# Fitting a minibinder to the loops of an enamine/imine deaminase

How does a small helical protein grip a surface made mostly of loops? This site on a bacterial enamine/imine deaminase mixes nonpolar side chains with exposed backbone and charged groups, so a binder must cover greasy patches without leaving buried polar atoms unpartnered.

The target sequence: MSKSVIYSEQAPAPIGPYSQAIRIKDTLYVSGQIPFIGQSGELVTGSIEEETRQVMLNLEAILKAAGMSFANVAKCTIFIKDMNDFGAINGVYGSFFTDNQPPARETVEVARLPKDVRVEISCIAVA

The starting binder: QPVPEWLKQYPPPMLRQARRMVIVDLREEGDEELLRRLEGAETAEAVQQVIAEFQQRYPGLYQ

Predicted starting complex, target first:
Amino acid sequence: MSKSVIYSEQAPAPIGPYSQAIRIKDTLYVSGQIPFIGQSGELVTGSIEEETRQVMLNLEAILKAAGMSFANVAKCTIFIKDMNDFGAINGVYGSFFTDNQPPARETVEVARLPKDVRVEISCIAVA
Amino acid sequence: QPVPEWLKQYPPPMLRQARRMVIVDLREEGDEELLRRLEGAETAEAVQQVIAEFQQRYPGLYQ
């Protein structure tokens, strides 16, 4: 079974032993995204809404590199630092699915995220 | 520090992005020696070597 690496210049480069995304047949497995700005290499500073929006834009860039969109997303996993941010995160996240059936989802609070960010989201998409 | 195979396989745009991200991290850590080496690196191999050393010095910054 062959796998291909999917890469977008609009999303942050991986720094470590992982790929931005792997495609096997019609299924795309997207690494968890944090609010890096791919062009500058810096993190978004500001509100949790701004962080979440950048995460969703990074996912979108990777989906587009695979010829997909949020309509293809079957599952999202949301990692948050503080569950009190859930309403704000959920609001921004949901705005990317207003025209589609939302994917399966899990949301968990974690002790720490890379670079001490407040939100990370991964997804699985199917063409 | 040996350069891991996954890093050797980065296409040039990905390596440029990784370089920019690591420059930001090195400035935040105050590691002037690695920062100078990375900013002065002129080949892909030199960039890869500094990034590999960065990961050894600062494990756990990335997923």
């Amino acid at each position: 079974m062959s796998k291909s690496v999917i890469y977008s210049e609009q999303a942050p480069a991986p720094i470590g032993p992982y790929s931005q995304a792997i495609r096997i047949k019609d299924t795309l497995y997207v690494s968890g995204q944090i609010p890096f700005i791919g062009q500058s290499g810096e993190l978004v500073t500001g509100s949790i809404e701004e962080e979440t929006r950048q995460v969703m834009l990074n996912l979108e860039a990777i989906l587009k590199a695979a010829g997909m969109s949020f309509a293809n997303v079957a599952k999202c996993t949301i990692f948050i630092k503080d569950m009190n941010d859930f309403g704000a995160i959920n609001g921004v996240y949901g705005s990317f699915f207003t025209d589609n059936q939302p994917p399966a989802r899990e949301t968990v609070e974690v002790a720490r995220l890379p670079k001490d960010v407040r939100v990370e989201i991964s997804c699985i998409a199917v063409a | 520090q040996p350069v891991p195979e996954w890093l050797k396989q980065y296409p040039p745009p990905m390596l440029r992005q990784a370089r920019r991200m690591v420059i930001v991290d090195l400035r935040e850590e105050g590691d002037e020696e690695l920062l100078r080496r990375l900013e002065g690196a002129e080949t892909a191999e030199a960039v890869q070597q500094v990034i590999a050393e960065f990961q050894q010095r600062y494990p756990g910054l990335y997923q």

All structures and outcomes here are computed predictions, not assay results. Each trial mutates the baseline, meaning the best binder so far. Residues belong to the binder unless marked as the target's.

## Helix 2 and the C-terminal tail

Does the binder attach better after Met14Glu, Gln17Ile and Phe54Trp?

No, it is predicted to attach less well. In helix 2, Met14 originally lies against target Tyr7 and Pro14, while Gln17 hydrogen-bonds to target Tyr7 and nearby backbone, which an isoleucine side chain cannot do. Phe54, in helix 4, grazes target Ile15. The variant cannot be placed reliably, so the cause stays uncertain.

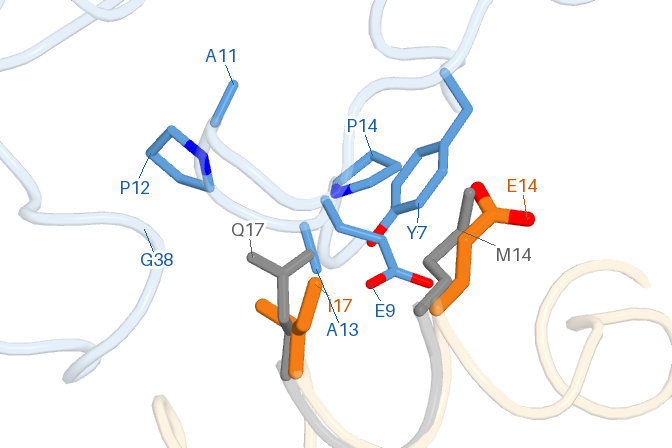
Gln17Ile and Met14Glu near target Tyr7, Glu9 and Pro14, with old side chains gray, new ones orange and target residues blue. Here and below, any dashes link polar atoms that lie close in one sampled model; only those that persist from model to model count as bonds in the text.

Would binding be better or worse after Val22Ile and Gln63Ser?

Neither; it is expected to be similar. Ile22 meets target Ile15 as valine does. At the tail's end, Ser63 keeps target Pro114 but loses a hydrogen bond to the backbone of target Gly32, suggesting that bond is dispensable.

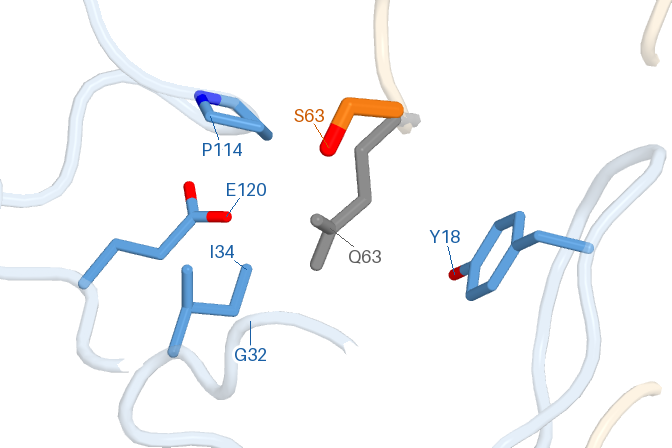
Gln63Ser near target Gly32 and Pro114.

True or false: the Arg20Leu variant and the baseline bind about equally?

True, in the prediction. Arginine's hydrogen bond to the backbone of target Gln39 gives way to faint contact with target Gln39 and Ser40, apparently at little cost.

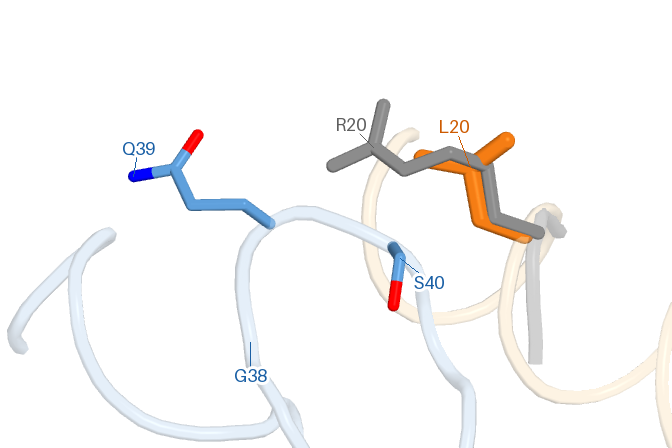
Arg20Leu beside target Gly38, Gln39 and Ser40.

Do Gln55Ile and Gln63Pro improve binding?

Yes, the predicted improvement is large, and both enter the baseline. In helix 4, Ile55 rests on target Ile15, which glutamine only skims. Pro63 gives up the bond to target Gly32 and adds target Ile34 and Glu120 to its contact with target Pro114. Closer nonpolar packing is a plausible reason, though neither mutation is tested alone.

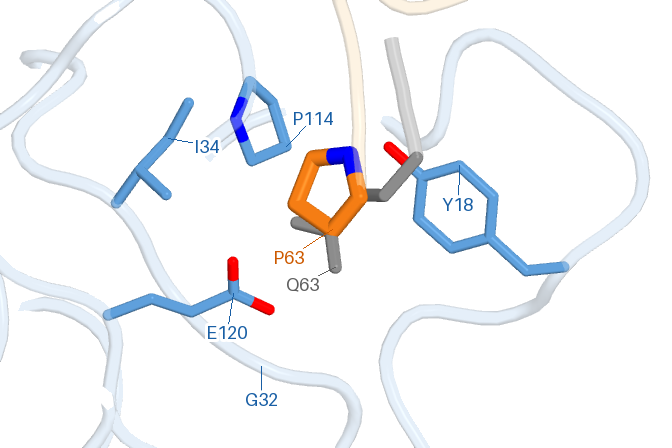
Gln63Pro among target Ile34, Pro114 and Glu120.

Does the binder hold on better with Ile55Val and Tyr62Ile?

No, its predicted hold is far weaker. The shorter Val55 hardly reaches target Ile15. Ile62 keeps that residue but loses the tyrosine's contacts with target Tyr18 and Phe36, and Pro63 leaves target Ile34 and Glu120. The smaller pair seems to underfill this patch.

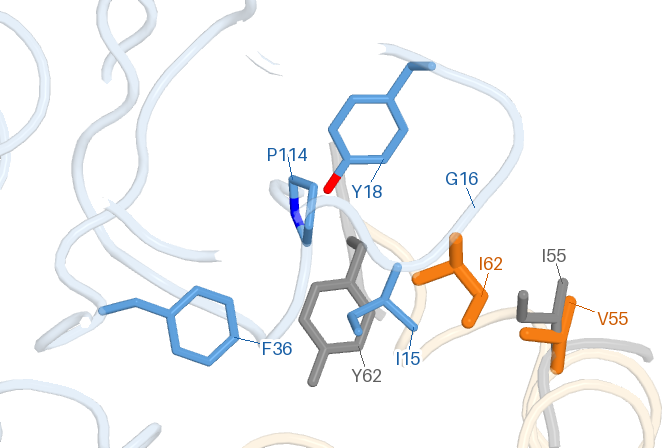
Tyr62Ile and Ile55Val near target Ile15, Tyr18 and Phe36.

## Around target Tyr7 and Lys115

Would the binder hold its target more or less tightly with Tyr10Phe, Met14Ile and Gln17His?

Neither; computed binding is about the same. Phe10, lacking a hydroxyl, loses the hydrogen bond to the backbone of target Pro14 but still leans on that residue. Ile14 touches target Tyr7, and His17 retains bonds to target Tyr7 and Gly38 while others disappear. A new backbone bond between Gly60 and target Lys115 may offset the losses.

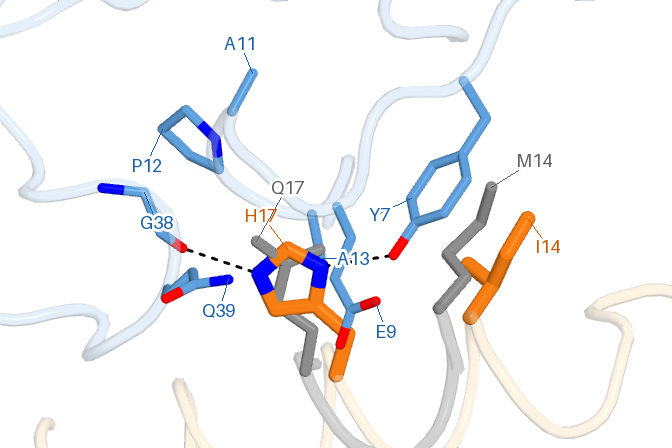
Gln17His and Met14Ile near target Tyr7, Glu9 and Gly38.

Is it true that Pro13Leu with Met21Asn leaves binding about equal?

No; the variant is predicted to bind worse. Met21 stretches across target Pro12, Ala13, Ile15, Phe36 and Gly41, whereas the short, polar asparagine reaches only the last. That loss probably outweighs Leu13's added contact with target Tyr7, although the effects are not separated.

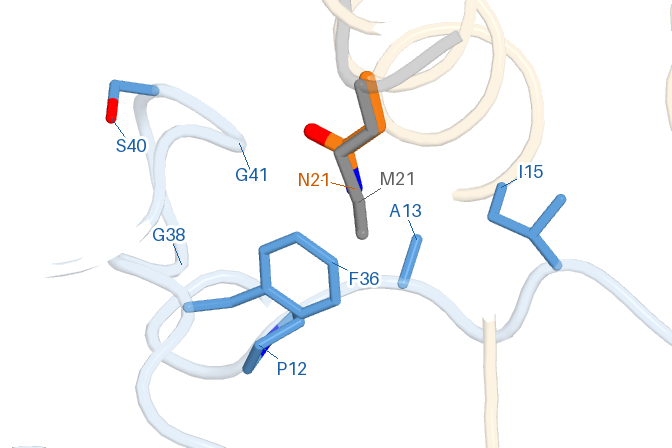
Met21Asn among target Pro12, Ile15, Phe36 and Gly41.

Is the combination of Met14Gln, Asp25Ser and Pro63Gln an improvement?

No, it is a predicted regression. Gln14 loses target Pro14, neutral Ser25 cannot keep the salt bridge to target Lys115, and Gln63 merely brushes target Pro114. Any of these losses could contribute.

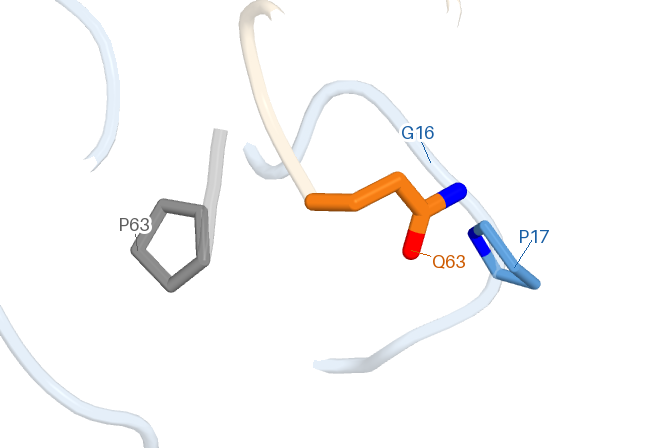
Pro63Gln near target Gly16 and Pro17, with the old binder laid onto the new pose.

Does attachment strengthen after Gln17Asn, Glu29Arg and Leu61Asp?

Yes, modelled attachment is stronger, and all three join the baseline. Where Leu61 simply touches target Lys115, Asp61 also hydrogen-bonds to its backbone and forms a salt bridge with target Arg112. This may outweigh apparent costs: Asn17 keeps only the bond to the backbone of target Glu9, Arg29 puts positive charge near target Lys115, and Glu28 loses its bridge to that lysine.

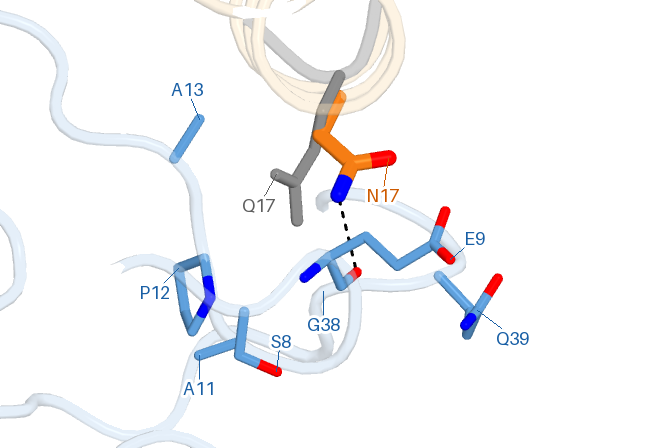
Gln17Asn near target Glu9, Ala11 and Gly38.

## Around target Ile15, Phe36 and Pro114

Does the binder fare better or worse with Ala18Gln, Asp61Gln and Tyr62Trp?

Worse, the prediction suggests. Gln18 gains a hydrogen bond to the backbone of target Pro14, and Trp62 preserves contact with target Ile15 and Phe36. Neutral Gln61, however, forfeits the salt bridge to target Arg112. The lost charge or the added bulk could be responsible.

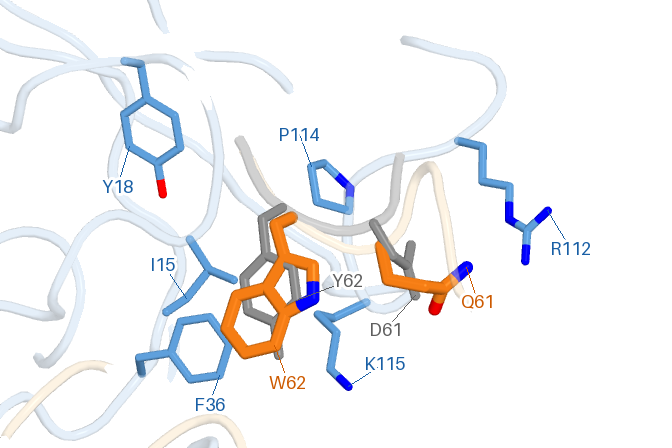
Tyr62Trp and Asp61Gln near target Phe36, Arg112 and Lys115.

True or false: the Ala18Leu variant binds about as well as the baseline?

False; it is predicted to bind far worse. Alanine lightly touches target Ala13 and Ile15. Leucine presses on the latter, but Val22 loses it, and Arg20 no longer lies against target Gln39 and Ser40. The larger side chain may wedge helix 2 out of position.

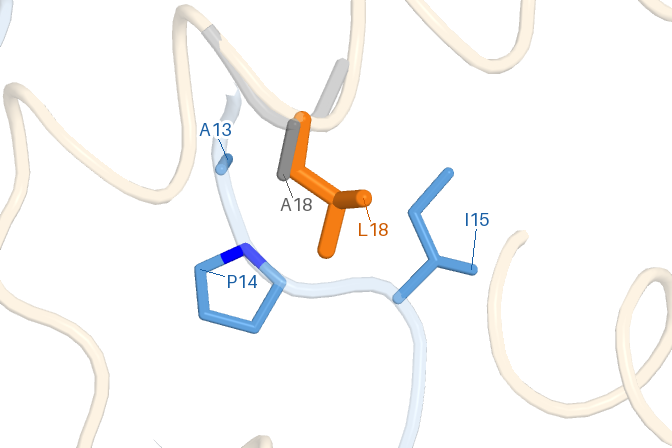
Ala18Leu beside target Ala13, Pro14 and Ile15.

Do Asp61Leu and Pro63Gln amount to an improvement?

No, predicted binding declines. Restoring these starting residues removes the salt bridge to target Arg112 and loosens contact with target Ile34, Pro114 and Lys115. Glu28 regains its bridge to that lysine, seemingly without making up the difference.

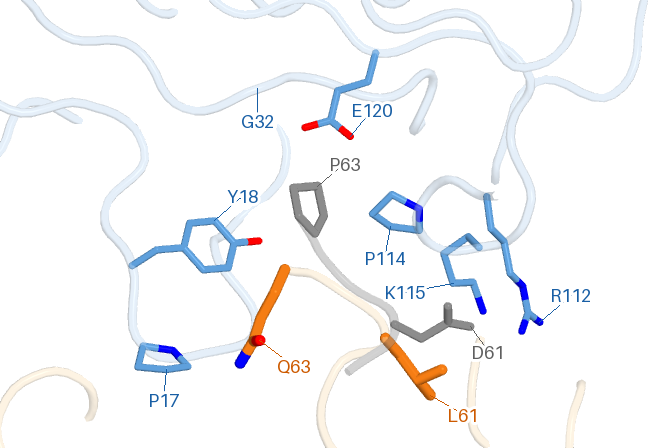
Pro63Gln and Asp61Leu near target Arg112, Pro114 and Lys115.

Does the binder attach better after Met14Gln, Asn17Gln and Pro63Ile?

No, computed attachment is much poorer. Gln17 recovers its hydrogen-bond network, but Gln14 retains only target Tyr7. Ile63 shifts to target Ile15 and Phe36, and Asp61 loses target Arg112. Extra hydrogen bonds apparently cannot repay the disruption elsewhere.

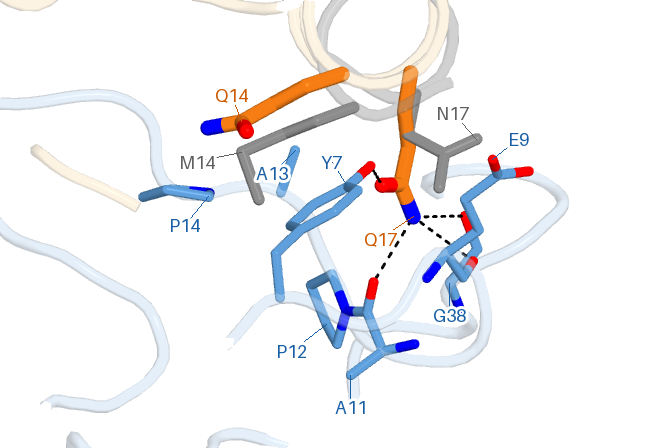
Asn17Gln and Met14Gln near target Tyr7, Glu9 and Ala13.

Would Tyr62Ser strengthen or weaken binding?

It is expected to weaken it. Serine cannot cover target Ile15 and Phe36 as the aromatic ring does. Pro63 moves onto them, abandoning target Ile34 and Pro114, which suggests that tyrosine both fills the patch and positions the tail.

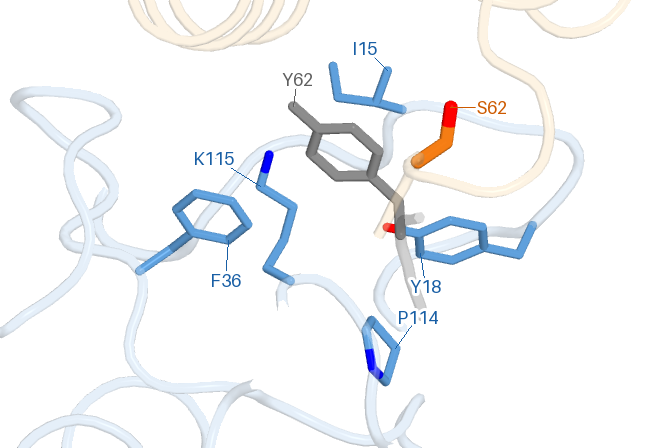
Tyr62Ser near target Ile15, Phe36 and Pro114.

## Along helix 2 and the binder's loops

Is it true that a variant with Arg20Gly and Arg29Phe roughly matches the baseline?

No; its predicted binding is far worse. The mutations remove one arginine lying on target Gln39 and Ser40 and another near target Lys115. No dependable bound structure emerges to explain the result. Since leucine is tolerated at position 20 in an earlier trial, glycine's tendency to destabilize helices is one possibility.

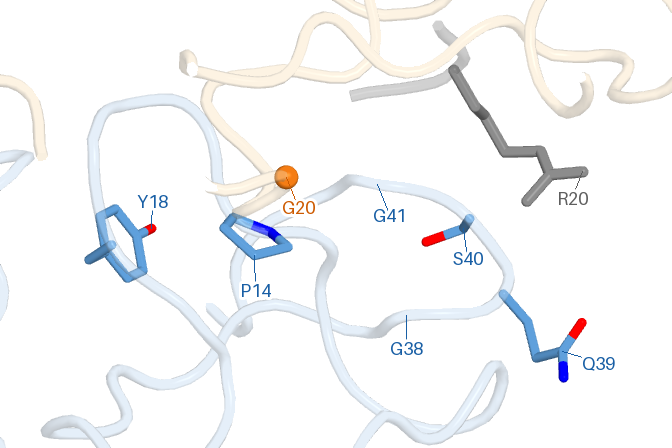
Arg20Gly near target Gln39 and Ser40, with the variant laid onto the earlier design's pose.

Do Tyr10Ile and Pro63Leu improve on the baseline?

No, modelled binding falls back. Ile10 loses tyrosine's hydrogen bond and most of its contact with target Pro14. Leu63 leaves target Pro114, adding contacts with target Tyr18 and Phe36 and a backbone bond to target Ile15. Either the loosened loop or the shifted tail could account for the decline.

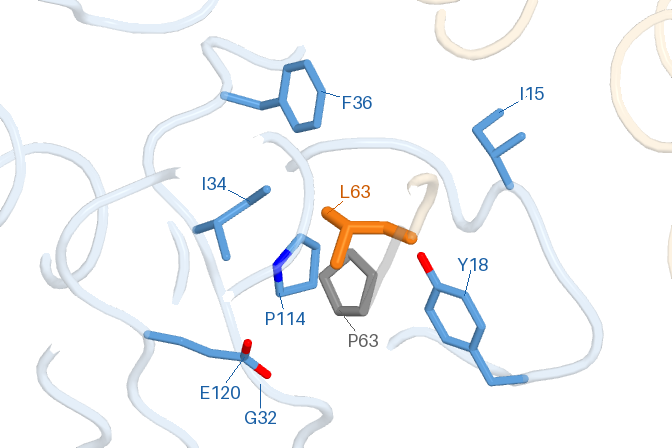
Pro63Leu among target Tyr18, Ile34 and Phe36.

Does the binder attach better after Met14Val?

Yes, it is predicted to, and Val14 enters the baseline. Valine keeps target Tyr7 and Ala13 while giving up target Pro14 and Gln20, so contacts alone do not explain the gain. Perhaps a compact nonpolar side chain sacrifices less freedom on binding than flexible methionine.

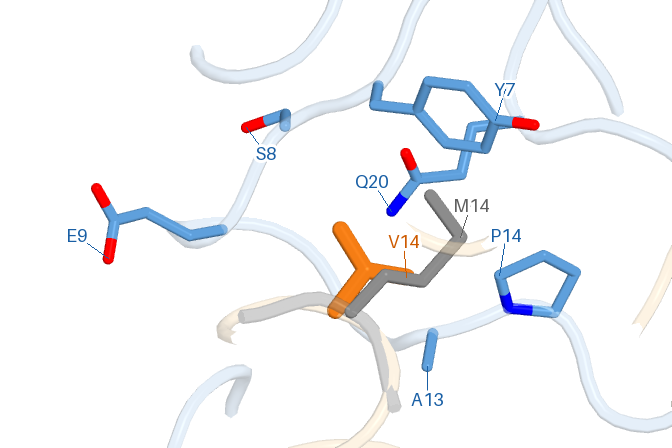
Met14Val near target Tyr7, Ala13 and Pro14.

Would binding be better or worse after Pro11Trp, Arg20Thr and Phe54Glu?

Far worse, by prediction. In the baseline, Pro11 meets target Tyr7, Arg20 meets target Gln39 and Ser40, and Phe54 meets target Ile15. A charge beside that isoleucine could be costly, but the variant's placement is too uncertain to assign a cause.

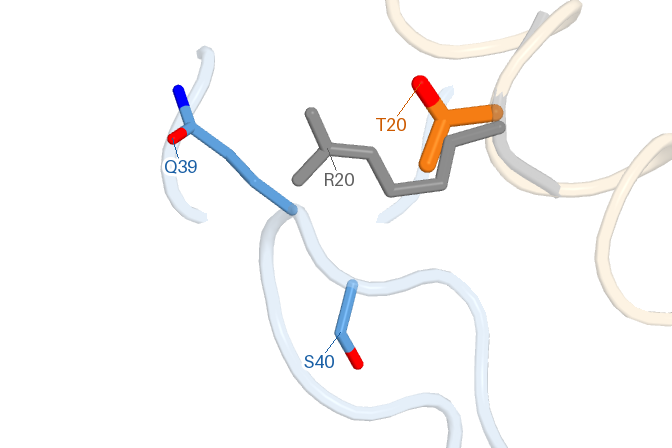
Arg20Thr beside target Gln39 and Ser40.

True or false: Asp25Pro leaves binding about unchanged?

False; computed binding is much weaker. The salt bridge to target Lys115 vanishes, and the distant Tyr10, Pro11 and Val14 lose contacts, although Asn17 gains some. Proline lacks the backbone NH that a helix needs, so distortion may compound the loss of charge.

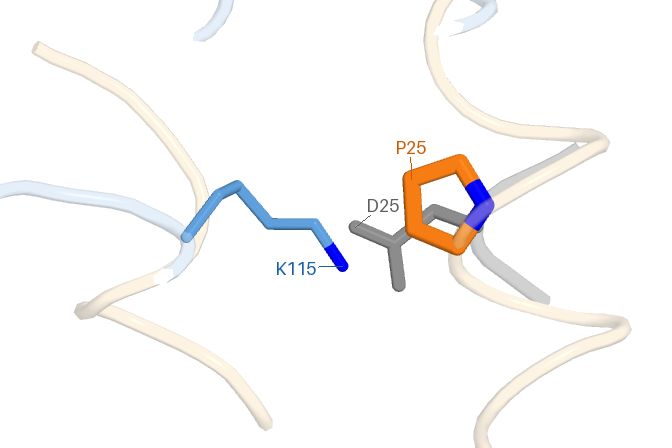
Asp25Pro beside target Lys115.

## The whole interface

The best design overall carries Met14Val, Gln17Asn, Glu29Arg, Gln55Ile, Leu61Asp and Gln63Pro. It is predicted to bind far better than the starting binder, with a confidently modelled interface.

Its sequence: QPVPEWLKQYPPPVLRNARRMVIVDLRERGDEELLRRLEGAETAEAVQQVIAEFIQRYPGDYP

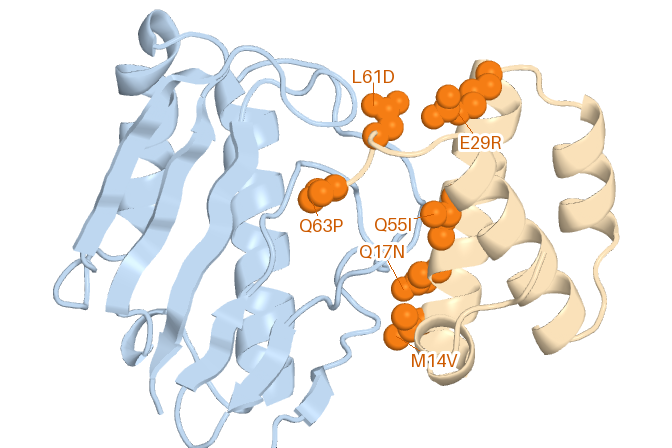
The final complex, with the target pale blue, the binder pale orange and side chains that differ from the start as orange spheres.

What does this target want from a binder?

The predictions favor nonpolar cover for target Ile15, supplied by Met21, Val22, Phe54, Ile55 and Tyr62, with the methionine and tyrosine also reaching target Phe36. They favor compact Val14 against target Tyr7 and Ala13, and tiny Ala18 where helix 2 passes close to the target. An aromatic ring at position 10 appears to suit target Pro14.

The favored designs also pair Asp25 with target Lys115 and Asp61 with target Arg112, and seat Pro63 on target Ile34 and Pro114. Support for positions 10, 21, 55, 61 and 63 comes only from combined mutations.

The predictions argue against bulk at position 18, a small side chain at 62 and proline at 25, and more tentatively against polar residues at 14 or 21 and glycine at 20. Hydrogen bonds from positions 17 and 20 look negotiable, and a new contact seems worth little if it displaces established packing.